Binding a strand edge and a hydrophobic patch on DnaJ homolog subfamily C member 27

A strand edge offers backbone hydrogen bonds that demand close alignment, while a hydrophobic surface calls for side chains of matching shape. This site on DnaJ homolog subfamily C member 27 presents both, with positively charged residues along the strand. The 63-residue minibinder considered here meets them mainly with its third strand and second helix.

Target sequence: MEANIPKRKDPGKSLRIKVISMGNAEVGKVRNEFYKDTQGVILVYDVGQKDSFDALDAWLAEMKQDLGPHGNMENIVFAVCANKIDCAKHRCVDESEGRLWAESKGFLYFETSAQTGEGISEMFQTFYVSIVDLCENGGKRPITNSSASFTKEQADTIRRIRNSKDSWDMLGVKPGDSRDEVNKAYRKLAVLLHPDKCVAPGSEDAFKAVVNARTALLKNIK

Starting binder: RYRVTVKVYRASDDATDEEIRRLREAQERGFTPGTTDEEGMEVIMYILFHVYLIELIIEELPQ

The two are predicted to dock like this:
């Protein structure tokens, strides 16, 4: 596969990309000095190891603390690489879950296989083009193309629904609430997640879950 | 044309001598990122398999 790689104005300058595998304690905290002169960061987790995916939040918090609240992250292209190290191992992080995490933060998302090489060329091609575009646009390239497709509220709501314990929790209502209160909560979520207005990863499954939760609750309320 | 230099900061202890040799050979020769270059693909597959923390330094070579 070939790609159109944008020509750089200053080709004599090197581009520096950090690749960080999640789930290893030795990689945990990365100092601000490590990111000096860095144009791109690739965060890699193993789709067969939930702990590596869960480590993404801690890494992001540490990086924000180390870099400070300003400027530096705007000049860096981030990508999340959901890597399949063992094709025979059962996948425990759904693509929609990983994609939702990455894209809700304005990060690129790729599915790759270290075992087969699938997805790697596309990942590097897309990632490199994004970095060059950022460099040629004076560091103002938004990394938010995916977040422009859905809102933080939509992403947070989908994540909450995925982690809900029961139908009451899912709709955000209490046992004992009336049919009207259940329907009101349902309509709010349905508007937010309806396929006509929400294209976030996992939104279709979340919408179906909300519909099922409403039905289950209304069976027991008159 | 690009040269890609790989700096390894942390790697798994189970990397084989063959894998390390391939990484060094690809580093010396260079490869084009985001293409079907088989040697570049092998380096990236190795990185995704064994390496915890690296830096890639990409230089565009004069035509």
């Amino acid at each position: 596969m070939e790609a159109n790689i944008p020509k750089r104005k200053d080709p004599g300058k090197s581009l520096r990309i950090k690749v960080i595998s999640m789930g290893n304690a030795e990689v945990g905290k990365v100092r601000n000095e490590f990111y000096k002169d860095t144009q791109g960061v690739i965060l890699v987790y193993d789709v067969g190891q939930k702990d590596s995916f869960d480590a993404l939040d801690a890494w992001l918090a540490e990086m924000k603390q180390d870099l400070g609240p300003h400027g530096n992250m705007e000049n860096i292209v981030f990508a999340v690489c959901a890597n399949k190290i063992d094709c025979a191992k059962h996948r425990c992080v759904d693509e929609s879950e990983g994609r939702l995490w990455a894209e809700s933060k304005g990060f690129l998302y790729f599915e790759t296989s270290a075992q087969t090489g699938e997805g790697i060329s596309e990942m590097f091609q897309t990632f490199y083009v994004s970095i060059v575009d950022l460099c040629e646009n004076g560091g103002k390239r938004p990394i938010t193309n995916s977040s422009a497709s859905f809102t933080k509220e939509q992403a947070d709501t989908i994540r909450r629904i995925r982690n809900s314990k029961d139908s009451w929790d899912m709709l955000g209502v209490k046992p004992g609430d009336s049919r009207d209160e259940v329907n009101k909560a349902y309509r709010k979520l349905a508007v937010l997640l309806h396929p006509d207005k929400c294209v976030a990863p996992g939104s279709e499954d979340a919408f179906k879950a909300v519909v099922n939760a409403r039905t289950a609750l209304l069976k027991n309320i008159k | 044309r690009y040269r890609v230099t790989v700096k390894v900061y942390r790697a798994s202890d189970d990397a084989t001598d063959e894998e390390i040799r391939r990484l060094r050979e690809a580093q010396e020769r260079g490869f084009t990122p985001g293409t079907t270059d088989e040697e570049g693909m092998e380096v990236i597959m190795y990185i995704l398999f064994h390496v915890y923390l690296i830096e890639l330094i990409i230089e565009e070579l004069p035509q």

Every structure and outcome here comes from computer prediction, and nothing has been measured in a laboratory. Each step alters the incumbent, meaning the best design so far, and is compared with it. Residues belong to the binder unless they are identified as the target's.

1. How does the Y2S, T36W variant stack up against the incumbent on predicted binding? Y2, in the first strand, rests against target I5, and the loop residue T36 grazes target S121. The two designs come out roughly level, so the incumbent stays. S2 has no lasting partner, while W36 lies against target F124. A contact gained may offset a contact lost, but neither change is tested alone.

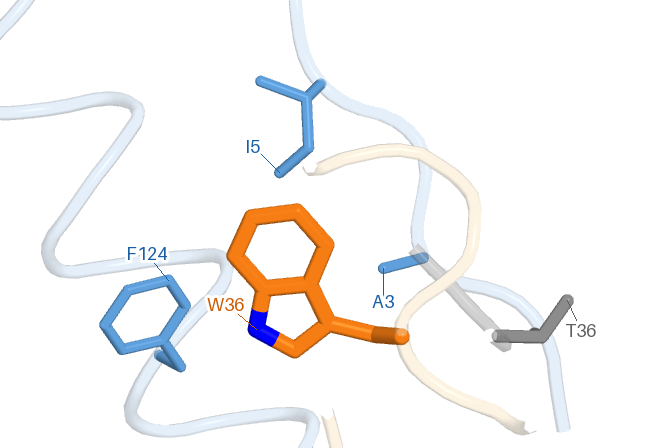
T36W near target A3, I5 and F124, with the old binder laid onto the new pose, the old side chain gray, the new one orange and target residues blue. The close-ups each come from a single predicted structure, whose polar contacts are dashed; the text goes by what most predictions agree on, which may be fewer bonds.

2. Does M45I, at a second-helix position touching target A114, G117 and I120, help or hurt predicted binding? Neither, and methionine is kept. Of those partners, the shorter, branched isoleucine reaches only target A114. Elsewhere, I58 gains target I17 and Y52 loses target V27. The full reach of methionine seems dispensable in this design.

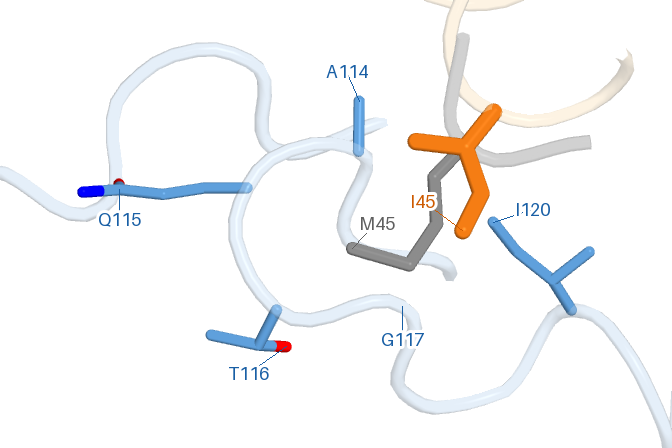
M45I beside target A114, Q115, T116, G117 and I120.

3. Is G34F, which replaces a loop glycine that only brushes target M1, F124 and Q125, predicted to be affinity-enhancing, affinity-reducing or neutral? Neutral, and the change is set aside. The new ring settles against target I5, F124, Q125 and Y128. These contacts look favorable and do not explain the unchanged result, a reminder that covering more surface need not improve a design.

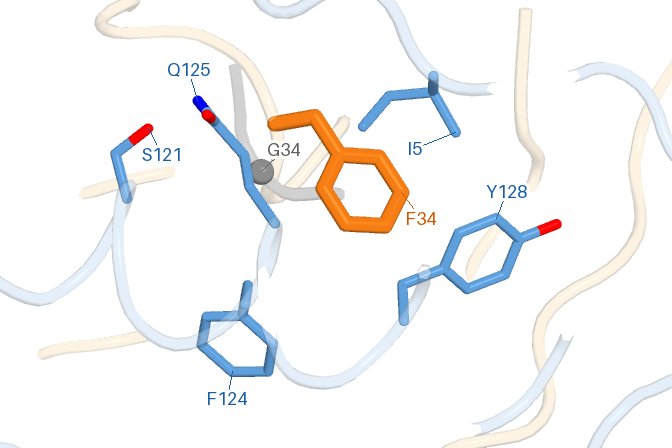
G34F with target I5, S121, F124, Q125 and Y128.

4. Would the L56I variant be expected to bind better or worse than the incumbent? L56 sits in the third strand, where its backbone hydrogen-bonds to that of target I17. The expectation is about the same, so leucine remains. Isoleucine preserves the bond, and some packing rearranges elsewhere. Both side chains are hydrophobic and equal in size, which probably makes the exchange easy to accommodate.

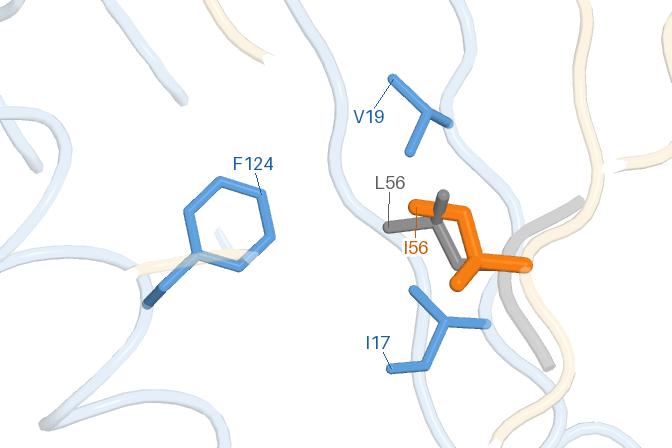
L56I near target I17, V19 and F124.

5. Is Y9W, which enlarges a first-strand ring lying against target F34, a good idea or a bad idea for binding? Neither, really: predicted binding holds steady, and the incumbent stands. Tryptophan keeps target F34 and also reaches target E33. Either aromatic ring appears to serve, with no evident benefit from the larger one.

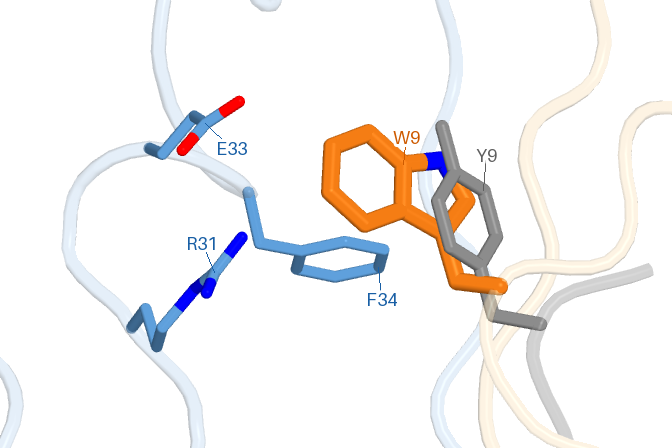
Y9W beside target R31, E33 and F34.

6. How does I54A compare with the incumbent on computed binding? I54, in the third strand, both pairs with the backbone of target V19 and presses against that residue. The variant comes out ahead and becomes the incumbent. Alanine gives up the packing but retains the hydrogen bond, and nearby Y52 gains packing against target S21. A plausible reading is that isoleucine crowds this spot, while a methyl group lets the paired strands sit more comfortably.

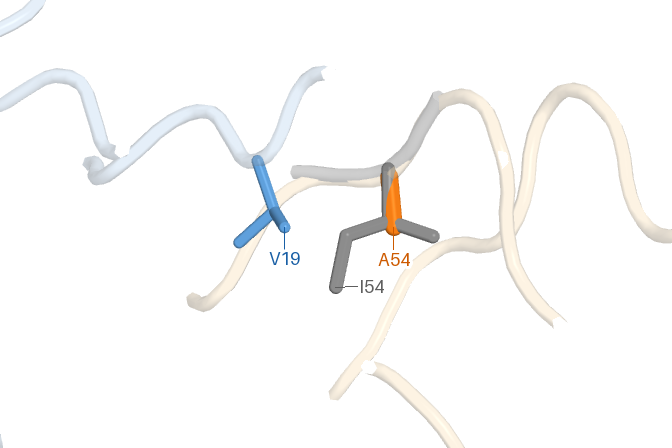
I54A next to target V19.

7. Do E55K and I58V together help or hurt? Both lie in the third strand, where E55 forms salt bridges with target R16 and K18, and I58 pairs with the backbone of target L15 while touching target Y128. They hurt predicted binding badly and are discarded. The variant cannot be placed reliably on the target, so its contacts are unknown. Lysine may be repelled by the two positive residues, and valine may fall short of the target's ring, but their shares of the loss cannot be separated.

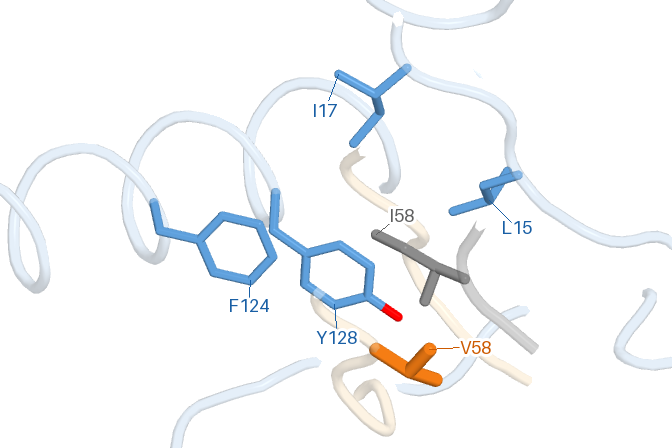
I58V with target L15, I17, F124 and Y128, the variant laid onto the earlier design's pose.

8. Would L53Y, at a third-strand position resting on target I20 and F34, give better or worse predicted binding? Neither; it is about the same, and L53 stays. Tyrosine keeps target I20 and trades target F34 for target V30, while T35 gains a backbone hydrogen bond to target S121. This side of the strand seems to have room for more than one large side chain shape.

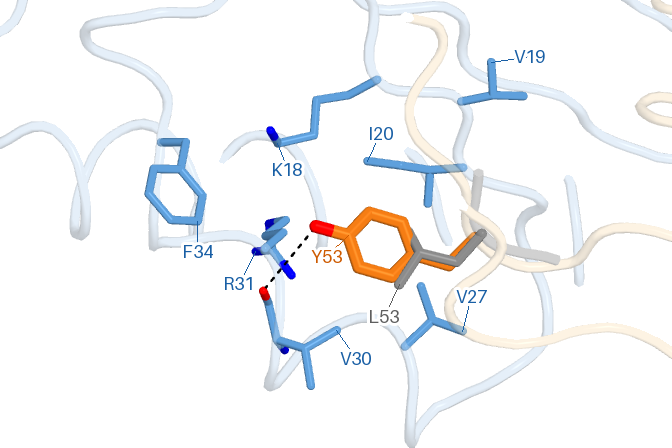
L53Y among target I20, V27, V30, R31 and F34.

9. Is combining P33M with A54Q a good idea or a bad one? P33, in the second strand, touches target F124, and A54 holds the backbone bond to target V19. A bad idea: predicted binding drops, and neither change is kept. M33 still meets target F124, but Q54 loses the bond and only skims target V19 and F34. The binder shifts, taking L48 away from target V44 and N83. Crowding at position 54 would fit the advantage of alanine over isoleucine, although P33M may contribute.

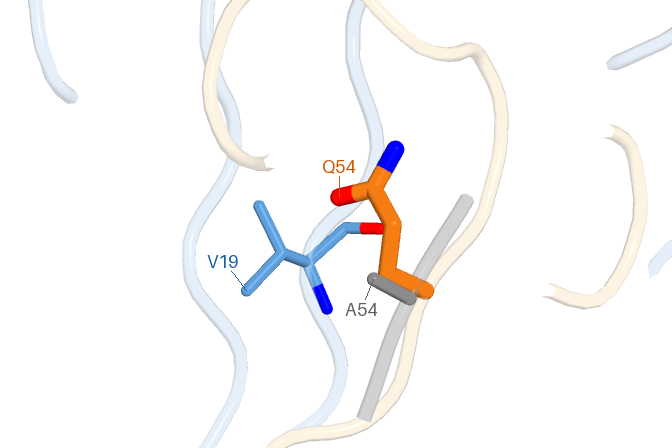
A54Q next to target V19.

10. Where does E55N, which removes the charge paired with target R16 and K18, stand against the incumbent on modelled binding? Behind it, so glutamate remains. Asparagine makes no salt bridges and lies against target F34 in a shifted pose. A54 loses its backbone bond to target V19, and Y52 switches its backbone partner from target S21 to target G23. In this design, glutamate may help hold the strands in register in a way that the short, polar asparagine cannot.

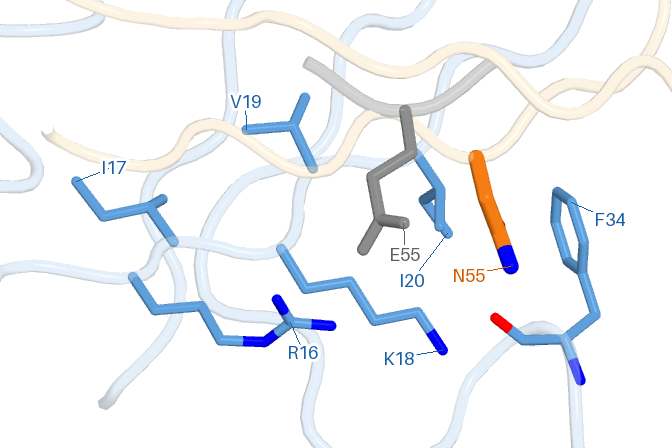
E55N with target R16, K18, V19 and F34.

11. Does I47W, at a second-helix position in contact with target V19, help or hurt? It hurts predicted binding and is dropped. Tryptophan finds no stable contact with the target, and the binder moves. I44 loses target I120, while L48 loses both target V44 and its hydrogen bond to target N83. The large ring probably cannot fit where isoleucine does, and so displaces the helix.

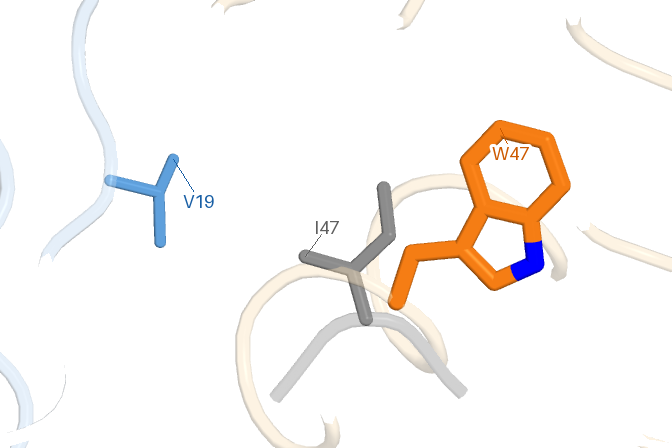
I47W next to target V19.

12. Is the pair I58T and E60L computed to be affinity-enhancing, affinity-reducing or neutral? Near the end of the third strand, I58 bonds to the backbone of target L15 and leans on target Y128, while E60 touches target P11. The prediction is strongly affinity-reducing, and the incumbent stays. No trustworthy bound arrangement emerges. Threonine puts a polar hydroxyl in a hydrophobic setting, and shortening this side chain is a feature shared with step 7. That casts suspicion on position 58, though neither step isolates it.

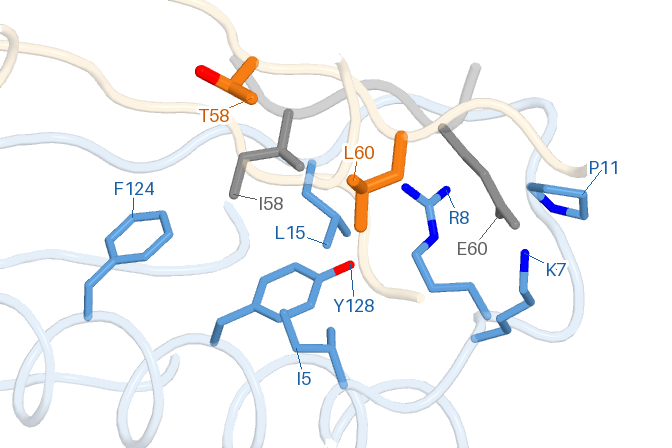
I58T and E60L near target P11, L15, F124 and Y128, the variant laid onto the earlier design's pose.

13. Would a variant with P33L and F49R bind better or worse than the incumbent? P33 lies against target F124, and F49, in the second helix, against target I85 and A114. It is predicted to bind better, and both changes join I54A in the incumbent. L33 keeps target F124, while R49 touches target A114 and hydrogen-bonds to its backbone. The pose shifts, bringing M45 onto target A114 and Q115. Arginine may suit the exposed backbone of this target loop, and leucine may cover the aromatic ring better, but the gain belongs to the pair.

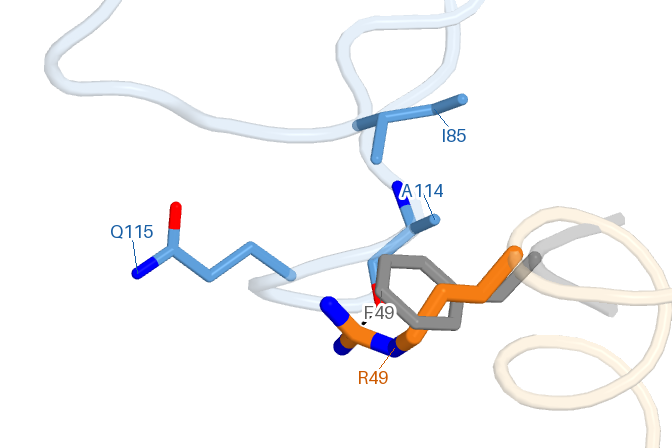
F49R beside target I85, A114 and Q115.

14. Is E55F a good idea or a bad idea, given that E55 still forms salt bridges with target R16 and K18? Neither, as computed binding holds steady, and E55 is retained. Phenylalanine makes only glancing contact with target K18, so the salt bridges appear dispensable in this incumbent. The contacts do not explain the contrast with E55N. Phenylalanine generally favors strands more than asparagine does, or the changes from step 13 may make the interface more tolerant.

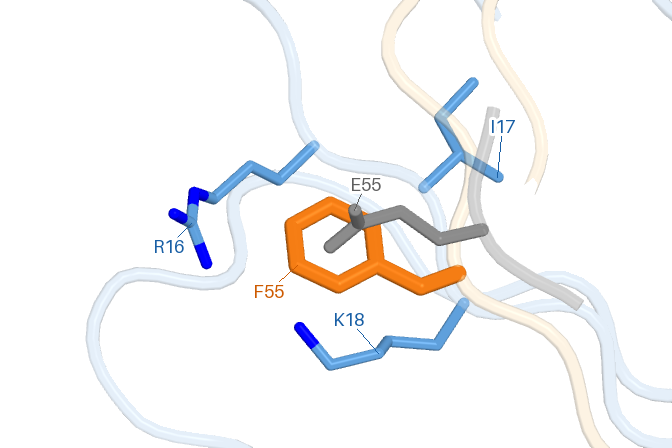
E55F beside target R16, I17 and K18.

15. How does Y46I, at a second-helix position with no persistent target contact, stack up on predicted binding? Ahead of the incumbent, and the change is carried forward. Isoleucine has no persistent target contact either, so the interface offers no direct explanation. An effect on the binder's own packing or on the set of its helix is possible.

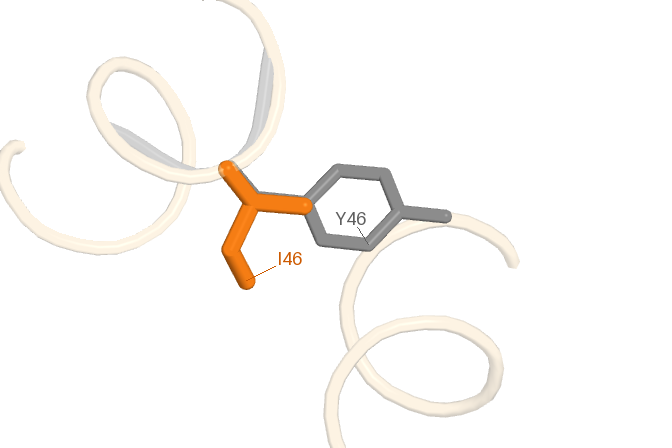
Y46I, with no target residue close enough to be drawn.

16. Does M41S, which shortens a second-helix side chain resting on target I120, help or hurt modelled binding? Neither, and the incumbent is unchanged. Serine only just reaches target I120. The lost packing may matter little because I44 and L48 also cover that target residue.

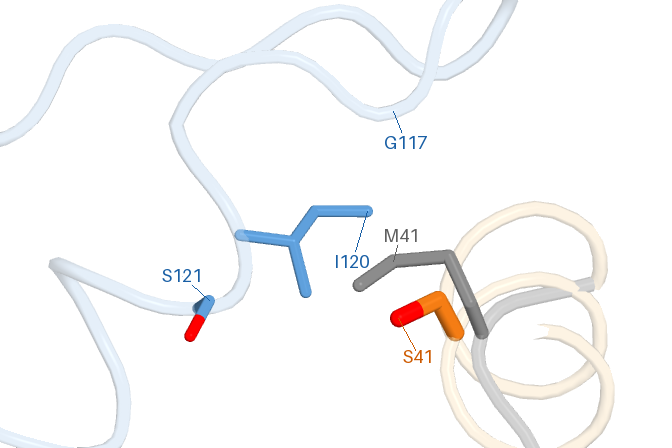
M41S near target G117, I120 and S121.

17. Should K7R with M45H be classed as affinity-enhancing, affinity-reducing or neutral? K7, in the first strand, has no regular partner on the target, while M45 lies along target A114, Q115, T116 and G117. The pair is predicted to be affinity-reducing and is not kept. R7 remains without a partner, and H45 touches target G117 and I120 but leaves the rest of the loop. A rigid, polar ring may follow that loop less well than methionine. However, M45I sheds contacts without penalty in step 2, and an effect of K7R cannot be excluded.

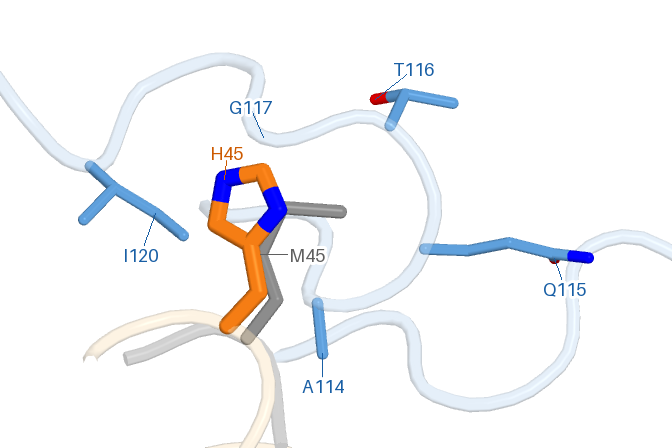
M45H beside target A114, Q115, T116, G117 and I120.

The best design overall is the incumbent from step 15. It carries P33L, Y46I, F49R and I54A, and its predicted binding is far better than that of the start, with a confidently modelled interface.

Final binder: RYRVTVKVYRASDDATDEEIRRLREAQERGFTLGTTDEEGMEVIMIILRHVYLAELIIEELPQ

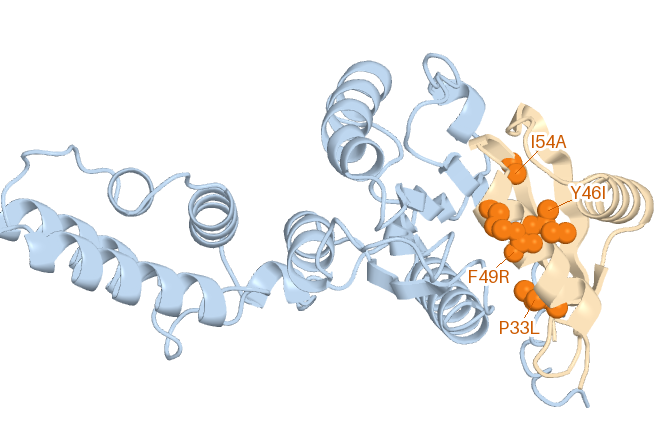
The whole final complex, with the target pale blue, the binder pale orange and the side chains that differ from the start as orange spheres.

The predictions favor a binder that pairs backbone to backbone with the target's strand, joining Y52, A54, L56 and I58 to target S21, V19, I17 and L15, respectively. Position 54 does best small, as alanine. Positions 53 and 56 accept the large or hydrophobic alternatives tried. Isoleucine is the safest choice at 58, where it meets target I17, F124 and Y128. Glutamate at 55 complements target R16 and K18, although phenylalanine is tolerated in a later design.

Beside the strand, the favored design sets hydrophobic I44 and L48 against target I120, with L48 also reaching target V44 and N83, and lays flexible M45 along the target loop. Leucine at 33, on target F124, and arginine at 49, bonded to the backbone of target A114, are favored as a pair. Isoleucine is preferred to tyrosine at 46, outside the contact surface.

The predictions argue against extra bulk near target V19, at positions 47 and 54, and against asparagine at 55. Less certainly, because each comes with a second change, they warn against lysine at 55, a shorter side chain at 58, leucine at 60 and histidine at 45. Larger aromatic groups at 9, 34 and 36 bring no predicted gain in the variants tried, so a comfortable fit along the strand and helix appears to count for more than added contact around them.